# Mutating an antibody Fv against a Streptomyces response regulator

The target was a response regulator transcription factor from Streptomyces, possibly a single domain of it.

Target sequence: MRELSAREREIAHLVGRGLTNKEIGKELFVSSKTVEQHLSHVYEKLALTNRRELRDHVQRGILTQGN

Starting Fv, numbered sequentially along each of VH and VL: VH: EVQLQQSGGELAKPGASVKMSCKSSGYSLRISRLHWAKQAAGAGLEWIGYIFFLAMLIAYNAAFKGKATLAADKSSSTAYMAAAALTSEDSAVYYCARTDIGGVNYWGQGTTLTVSS VL: DVLMTQAPLTLPVSLGDQASISCRSSQALQDSADTNALEWYLQKPGQSPALLIYKAKNRASGVPDRFSGSGSGTDFTLKISRVEAEDLGVYYCFQNYFWHATFGGGTKLEIK

The two are predicted to dock like this:
Amino acid sequence: MRELSAREREIAHLVGRGLTNKEIGKELFVSSKTVEQHLSHVYEKLALTNRRELRDHVQRGILTQGN
Amino acid sequence: EVQLQQSGGELAKPGASVKMSCKSSGYSLRISRLHWAKQAAGAGLEWIGYIFFLAMLIAYNAAFKGKATLAADKSSSTAYMAAAALTSEDSAVYYCARTDIGGVNYWGQGTTLTVSS
Amino acid sequence: DVLMTQAPLTLPVSLGDQASISCRSSQALQDSADTNALEWYLQKPGQSPALLIYKAKNRASGVPDRFSGSGSGTDFTLKISRVEAEDLGVYYCFQNYFWHATFGGGTKLEIK
Repeated sequence: MRELSAREREIAHLVGRGLTNKEIGKELFVSSKTVEQHLSHVYEKLALTNRRELRDHVQRGILTQGN
Repeated sequence: EVQLQQSGGELAKPGASVKMSCKSSGYSLRISRLHWAKQAAGAGLEWIGYIFFLAMLIAYNAAFKGKATLAADKSSSTAYMAAAALTSEDSAVYYCARTDIGGVNYWGQGTTLTVSS
Repeated sequence: DVLMTQAPLTLPVSLGDQASISCRSSQALQDSADTNALEWYLQKPGQSPALLIYKAKNRASGVPDRFSGSGSGTDFTLKISRVEAEDLGVYYCFQNYFWHATFGGGTKLEIK
């Protein structure tokens, strides 16, 4: 499994806080399509299938700041 | 115009602690990342870490874990870097820098830390 | 962690010369979506660093067009088509594609 990029980790944690792709895009000044592209790479790198699994993953602290 | 104003220079004794600040004007720190870097006299830039304020994520260079602590106060748009157990090797200029989209980037003026021998 | 290696460490030039500075990363920096693959900074004597190039090849606001960046993956280059006195100082490459960011060791541009 490849390590998340800095942007991918940032977006993953915003998903964990319950933000939508549109809200994330607004806060990061990028399109929601760009957010989707990052999330697609996050799902692949973490072997997850959907947004709900990512949110659960982050909220359990599995994706910690320790790397 | 956006400016990053860093706190004034510090003179400290070995074993002491210091806390320096970086105050942003013109933008909220919640919108961007803030990096900290060290530059000892005659040396290059060394990355200490950064804060991603929107999710309160903090990354540290492994070399600075246990030495440096990054924090922020949202109400005052101020970020802090504390350094503990100071030695002469901690003598350096410390910079904060903010990176925004569109190639707009701001650096503070630097805070000089001198740890006496 | 990603190591950023710059060459040369010191680059003596005459005013008007072309200058070329390289930066090599130990792991590929991907330019995916809106992520910055690589940045270039100039630190003039006695000053804070200032951004020259972001995303490997985009000039920051106010940077003269004699500065250009190129490269991808592991190999990046900063070129100055005609060096002026105001260009003297130390140049750093910087990556924050990975969670742990890294500066290059620096290249000092100085007059022969």

All structures, and whether each mutation helped or hurt binding, were computed predictions untested by experiment.

## Round 1: VL Asp34Glu

VL Asp34Glu, in CDR-L1, was predicted to be beneficial and became part of the working design. Both side chains only grazed target Arg7 and His38, but VL Asn96 gained hydrogen bonding to Arg7, and VH Arg33 now rested against that same arginine. The longer acid may have helped indirectly, by letting the loops settle around Arg7.

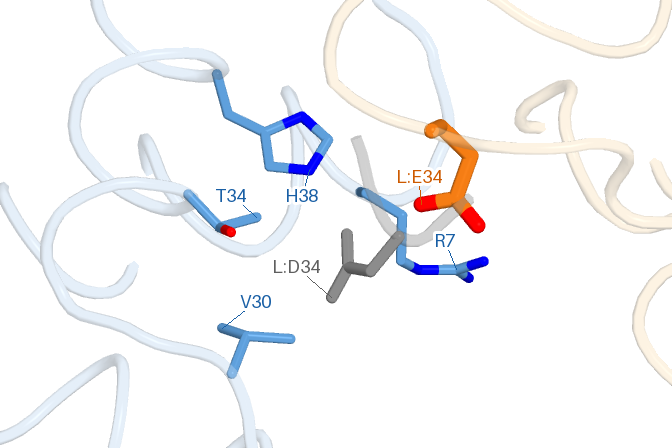
VL Asp34Glu, with the old side chain in gray, the new one in orange, and target Arg7, Val30, Thr34 and His38 in blue. Only one of the repeated predictions is pictured each time, with dashes for its possible hydrogen bonds; some don't hold up in repeat predictions, and the text doesn't count them.

## Round 2: VH Arg33Tyr

VH Arg33Tyr, in CDR-H1, was predicted to be strongly deleterious. The arginine had formed a salt bridge with target Glu10, despite lying near the like charge of target Arg7. The variant could not be placed reliably on the target, plausibly because uncharged tyrosine could not replace that bridge.

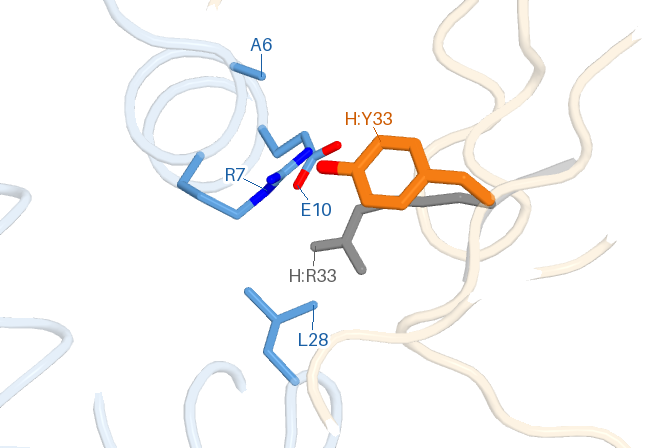
VH Arg33Tyr, superimposed on the working design's complex, with target Ala6, Arg7, Glu10 and Leu28.

## Round 3: VL Ala33Lys

The prediction for VL Ala33Lys was strongly deleterious. This CDR-L1 alanine had nestled against target Gln37 and His38, whereas lysine found no lasting partner. Neighboring VL Asp31 and Ser32 also lost their hold on target His41, suggesting that the long, charged side chain displaced the loop from the helix.

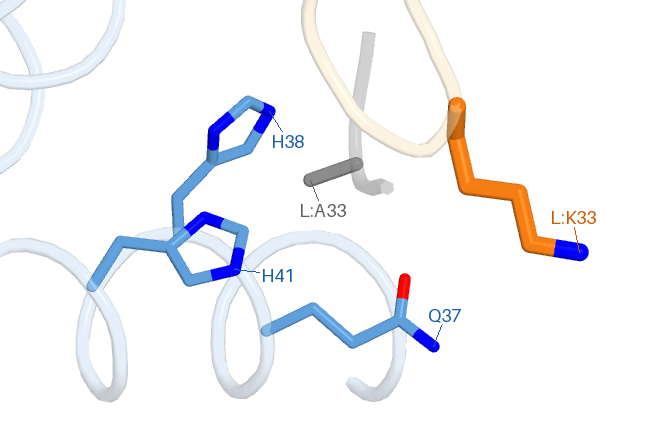
VL Ala33Lys with target Gln37, His38 and His41.

## Round 4: VH Arg30His + VH Ala55Arg + VL Asp31Glu

Together, VH Arg30His + VH Ala55Arg + VL Asp31Glu were predicted to be highly deleterious. Beforehand, VH Arg30 had brushed target Glu27 and Phe29, the VH Ala55 backbone had hydrogen-bonded to target Arg17, and VL Asp31 had lain against target His41. No dependable complex emerged for the variant. A new arginine near Arg17 could have caused repulsion, but the mutations' effects could not be separated.

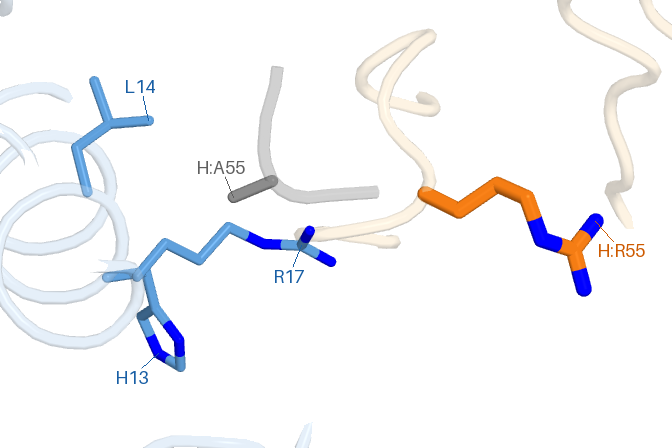
VH Ala55Arg, superimposed on the working design's complex, with target His13, Leu14 and Arg17.

## Round 5: VL Tyr97Leu

In CDR-L3, VL Tyr97Leu was predicted to be deleterious. Leucine preserved the main-chain hydrogen bond with target Ala6 but lost the ring's contact with target Ser5. Farther away, VH Leu57 gained packing against target Glu10, while VH Arg33 lost its packing and VH Ala55 its bond to target Arg17. The flat ring seemed to cover this target loop better than a branched chain did.

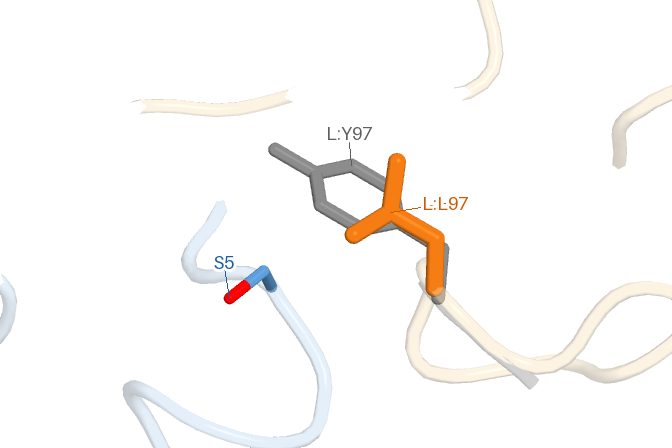
VL Tyr97Leu with target Ser5.

## Round 6: VL Ala33Glu

VL Ala33Glu was predicted to be severely deleterious. The alanine's contacts with target Gln37 and His38 disappeared, as did those of VL Asp31 and Ser32 with target His41. A new salt bridge between VL Glu34 and target Arg7 did not compensate. Since lysine had behaved similarly, the likely problem was length or charge of either sign.

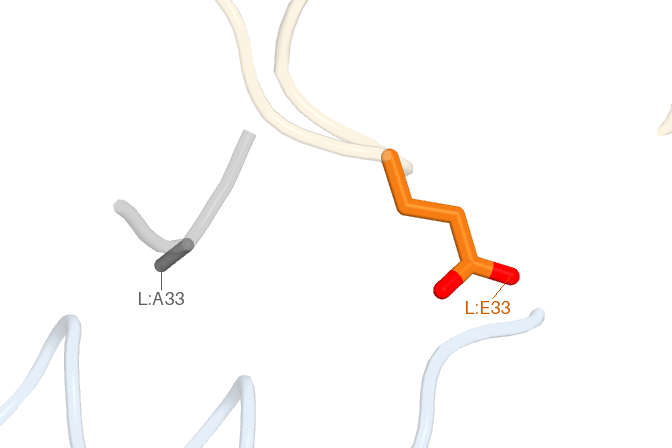
VL Ala33Glu, with the earlier binder superimposed on the new complex and no target residue near enough to draw.

## Round 7: VH Ile101Arg

A neutral effect was predicted for VH Ile101Arg, in CDR-H3, and it was not retained. Isoleucine had no persistent target contact in the working design, while arginine reached target Phe29. That gain may have been offset, as VH Arg33 stopped packing against target Arg7 and VL His100 against target Asn67.

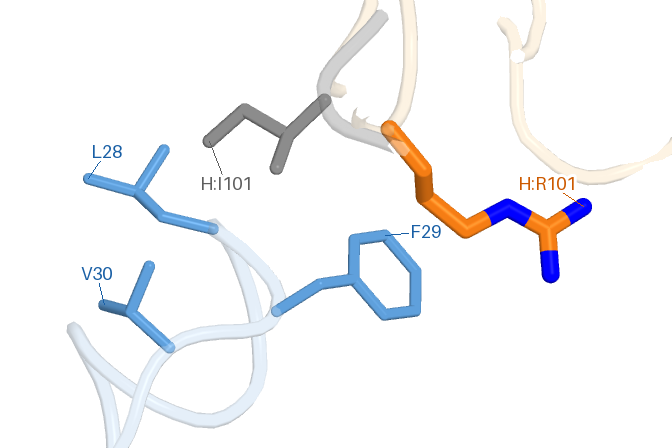
VH Ile101Arg with target Leu28, Phe29 and Val30.

## Round 8: VH Leu57His

VH Leu57His, in CDR-H2, was predicted to be strongly deleterious. Leucine had lain across target Arg9 and His13, a helical turn apart. Histidine kept the His13 contact and added a hydrogen bond there, but gave up Arg9, and VL Asn96 lost its bonding to target Arg7. Nonpolar coverage of this helix was apparently worth more than the added polar bond.

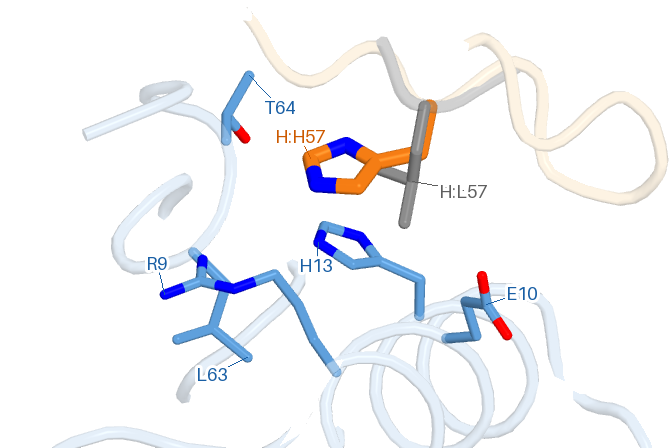
VH Leu57His with target Arg9, Glu10, His13, Leu63 and Thr64.

## Round 9: VH Ile58Tyr

At the next CDR-H2 position, VH Ile58Tyr was predicted to be neutral, leaving the working design unchanged. Isoleucine had made no stable contact, and tyrosine only skimmed target Gln65. VH Leu57 and VL Trp99 picked up contacts with the target's C-terminal Gln65 and Gly66, respectively. These perhaps balanced the loss of VH Arg33 packing and of a backbone hydrogen bond from VL Asn96 to target Arg7.

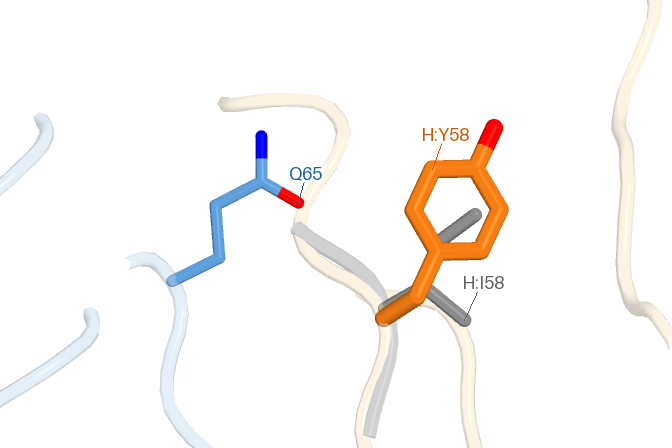
VH Ile58Tyr with target Gln65.

## Round 10: VL Asp31Leu

For VL Asp31Leu, the predicted effect was highly deleterious. The aspartate had rested on target His41, close to the like charge of target Glu8. Leucine removed that possible repulsion but engaged nothing consistently. VL Ser32 also lost its hydrogen bond to His41, and VL Ala33 its contact with target Gln37, so the small polar residue may have helped seat CDR-L1.

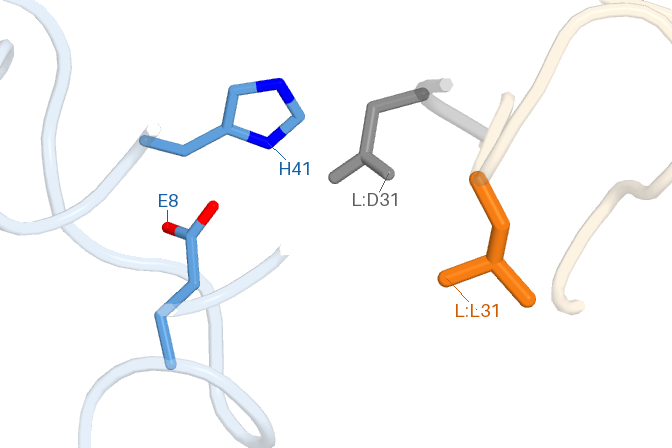
VL Asp31Leu with target Glu8 and His41.

## Round 11: VH Leu54Pro + VL Ala33Val + VL Trp99Leu

The combination VH Leu54Pro + VL Ala33Val + VL Trp99Leu was predicted to be beneficial, and all three joined VL Asp34Glu in the working design. Valine kept the alanine's contacts with target Gln37 and His38 and extended them to His41, consistent with a site suited to compact nonpolar groups.

The other mutations reduced direct contact. VH Leu54 had pressed against target Leu14 and Glu27, whereas proline only brushed these and Arg17. VL Leu99 kept the tryptophan's contact with target Arg9 but not Ala6. Elsewhere, VH Ala55 gained packing against target His13 and VH Leu57 against target Glu10, while VH Arg33 lost its packing and VL Asn96 its backbone bond to target Arg7. No single mutation could be credited with the net gain.

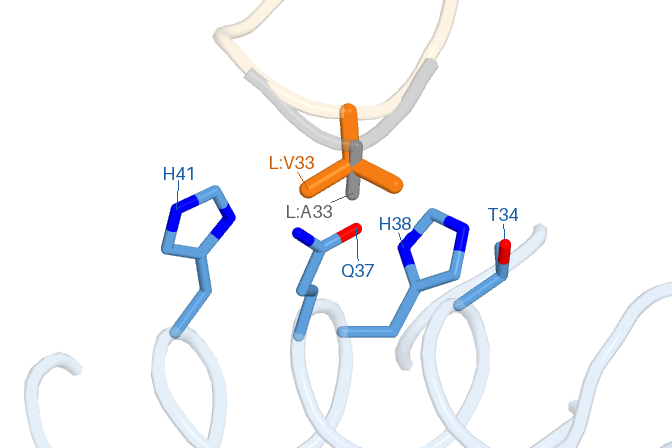
VL Ala33Val with target Thr34, Gln37, His38 and His41.

## Round 12: VH Arg33Tyr + VL Asp31Thr + VL Leu99Val

VH Arg33Tyr + VL Asp31Thr + VL Leu99Val was predicted to be severely deleterious. The replaced residues had engaged target Glu10, His41 and Arg9, respectively, and the variant had no trustworthy binding orientation. Given round 2, losing the salt bridge may have sufficed, so the effects of the VL mutations remained unknown.

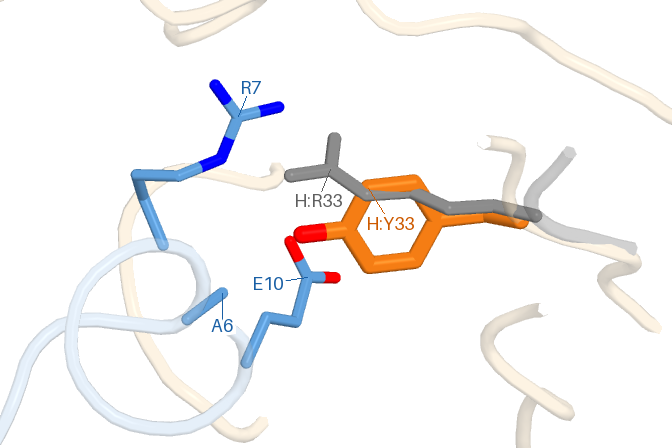
VH Arg33Tyr, superimposed on the working design's complex, with target Ala6, Arg7 and Glu10.

## Round 13: VH Arg30Val + VH Phe52Tyr + VH Leu57Val

A strongly deleterious effect was predicted for VH Arg30Val + VH Phe52Tyr + VH Leu57Val. VH Val30 lost the arginine's contact with target Phe29, and VH Val57 held target Arg9 and His13 but no longer reached Glu10. VH Tyr52 covered target Glu10, Leu14 and Leu28, as phenylalanine had. New contacts arose elsewhere with target Arg17 and Gly66, so the contacts alone did not explain so large a decline.

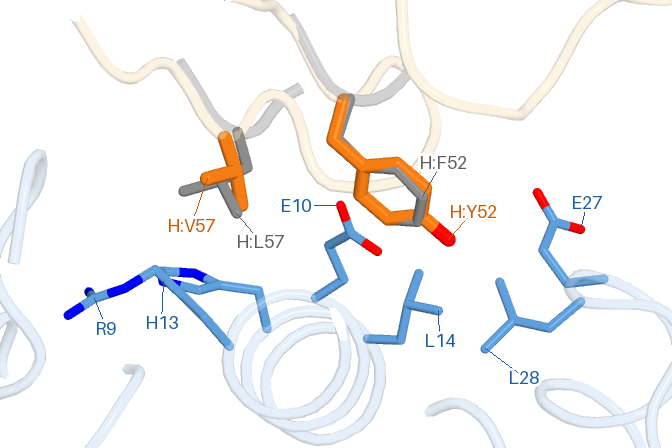
VH Phe52Tyr + VH Leu57Val with target Arg9, Glu10, His13, Leu14, Glu27 and Leu28.

## Round 14: VH Arg33Tyr

Made alone in the updated working design, VH Arg33Tyr was again predicted to be strongly deleterious, and no reliable complex was obtained. Here the arginine had supplied the salt bridge to target Glu10 without its earlier packing, strengthening the inference that its charge was what mattered.

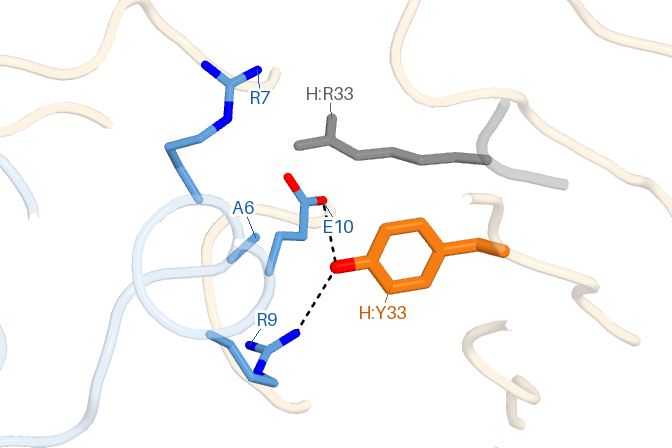
VH Arg33Tyr with target Ala6, Arg7, Arg9 and Glu10.

## Round 15: VH Phe52Thr

VH Phe52Thr was predicted to be highly deleterious. The CDR-H2 phenylalanine had spanned target Glu10, Leu14 and Leu28, but threonine made only glancing contact with Glu10, and VH Tyr50 lost its hydrogen bond to that glutamate. The small polar side chain probably left the hydrophobic leucine patch uncovered.

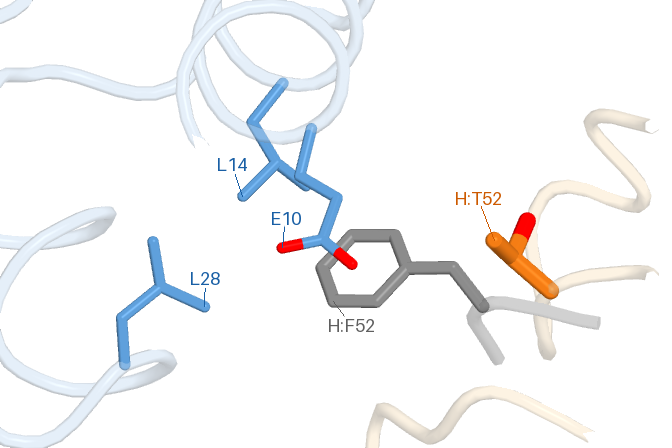
VH Phe52Thr with target Glu10, Leu14 and Leu28.

## The final design and the target's preferences

The best design was that of round 11, carrying VH Leu54Pro + VL Ala33Val + VL Asp34Glu + VL Trp99Leu. It was predicted to bind far better than the starting Fv, with a confidently modelled interface.

Final sequence: VH: EVQLQQSGGELAKPGASVKMSCKSSGYSLRISRLHWAKQAAGAGLEWIGYIFFPAMLIAYNAAFKGKATLAADKSSSTAYMAAAALTSEDSAVYYCARTDIGGVNYWGQGTTLTVSS VL: DVLMTQAPLTLPVSLGDQASISCRSSQALQDSVETNALEWYLQKPGQSPALLIYKAKNRASGVPDRFSGSGSGTDFTLKISRVEAEDLGVYYCFQNYFLHATFGGGTKLEIK

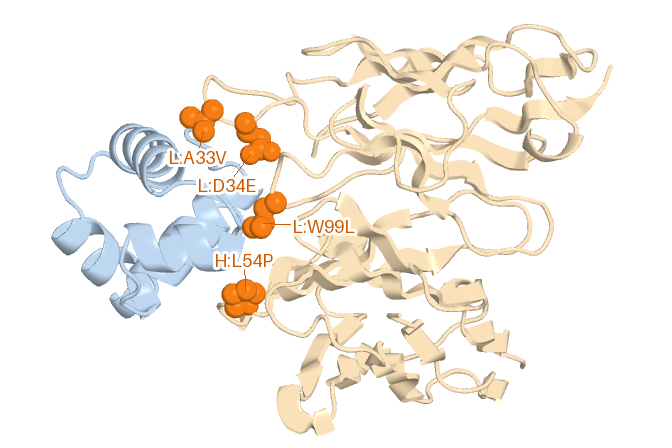
The whole final complex, with the target in pale blue, the binder in pale orange and the mutated side chains as orange spheres.

The predictions favored an interface centered on target Glu10, with arginine at VH 33 for the salt bridge and VH Tyr50 for a hydrogen bond. Around it, they favored an aromatic ring at VH 52 over target Leu14 and Leu28, leucine at VH 57 across target Arg9 and His13, and tyrosine at VL 97 against target Ser5. Along the target helix bearing Gln37, His38 and His41, they preferred aspartate at VL 31, a compact nonpolar residue at VL 33, and glutamate over aspartate at VL 34.

They disfavored tyrosine in place of VH Arg33, a small polar residue at VH 52, histidine at VH 57, leucine at VL 31 or VL 97, and long charged side chains at VL 33. Extra peripheral contacts from VH 58 or VH 101 brought no predicted gain.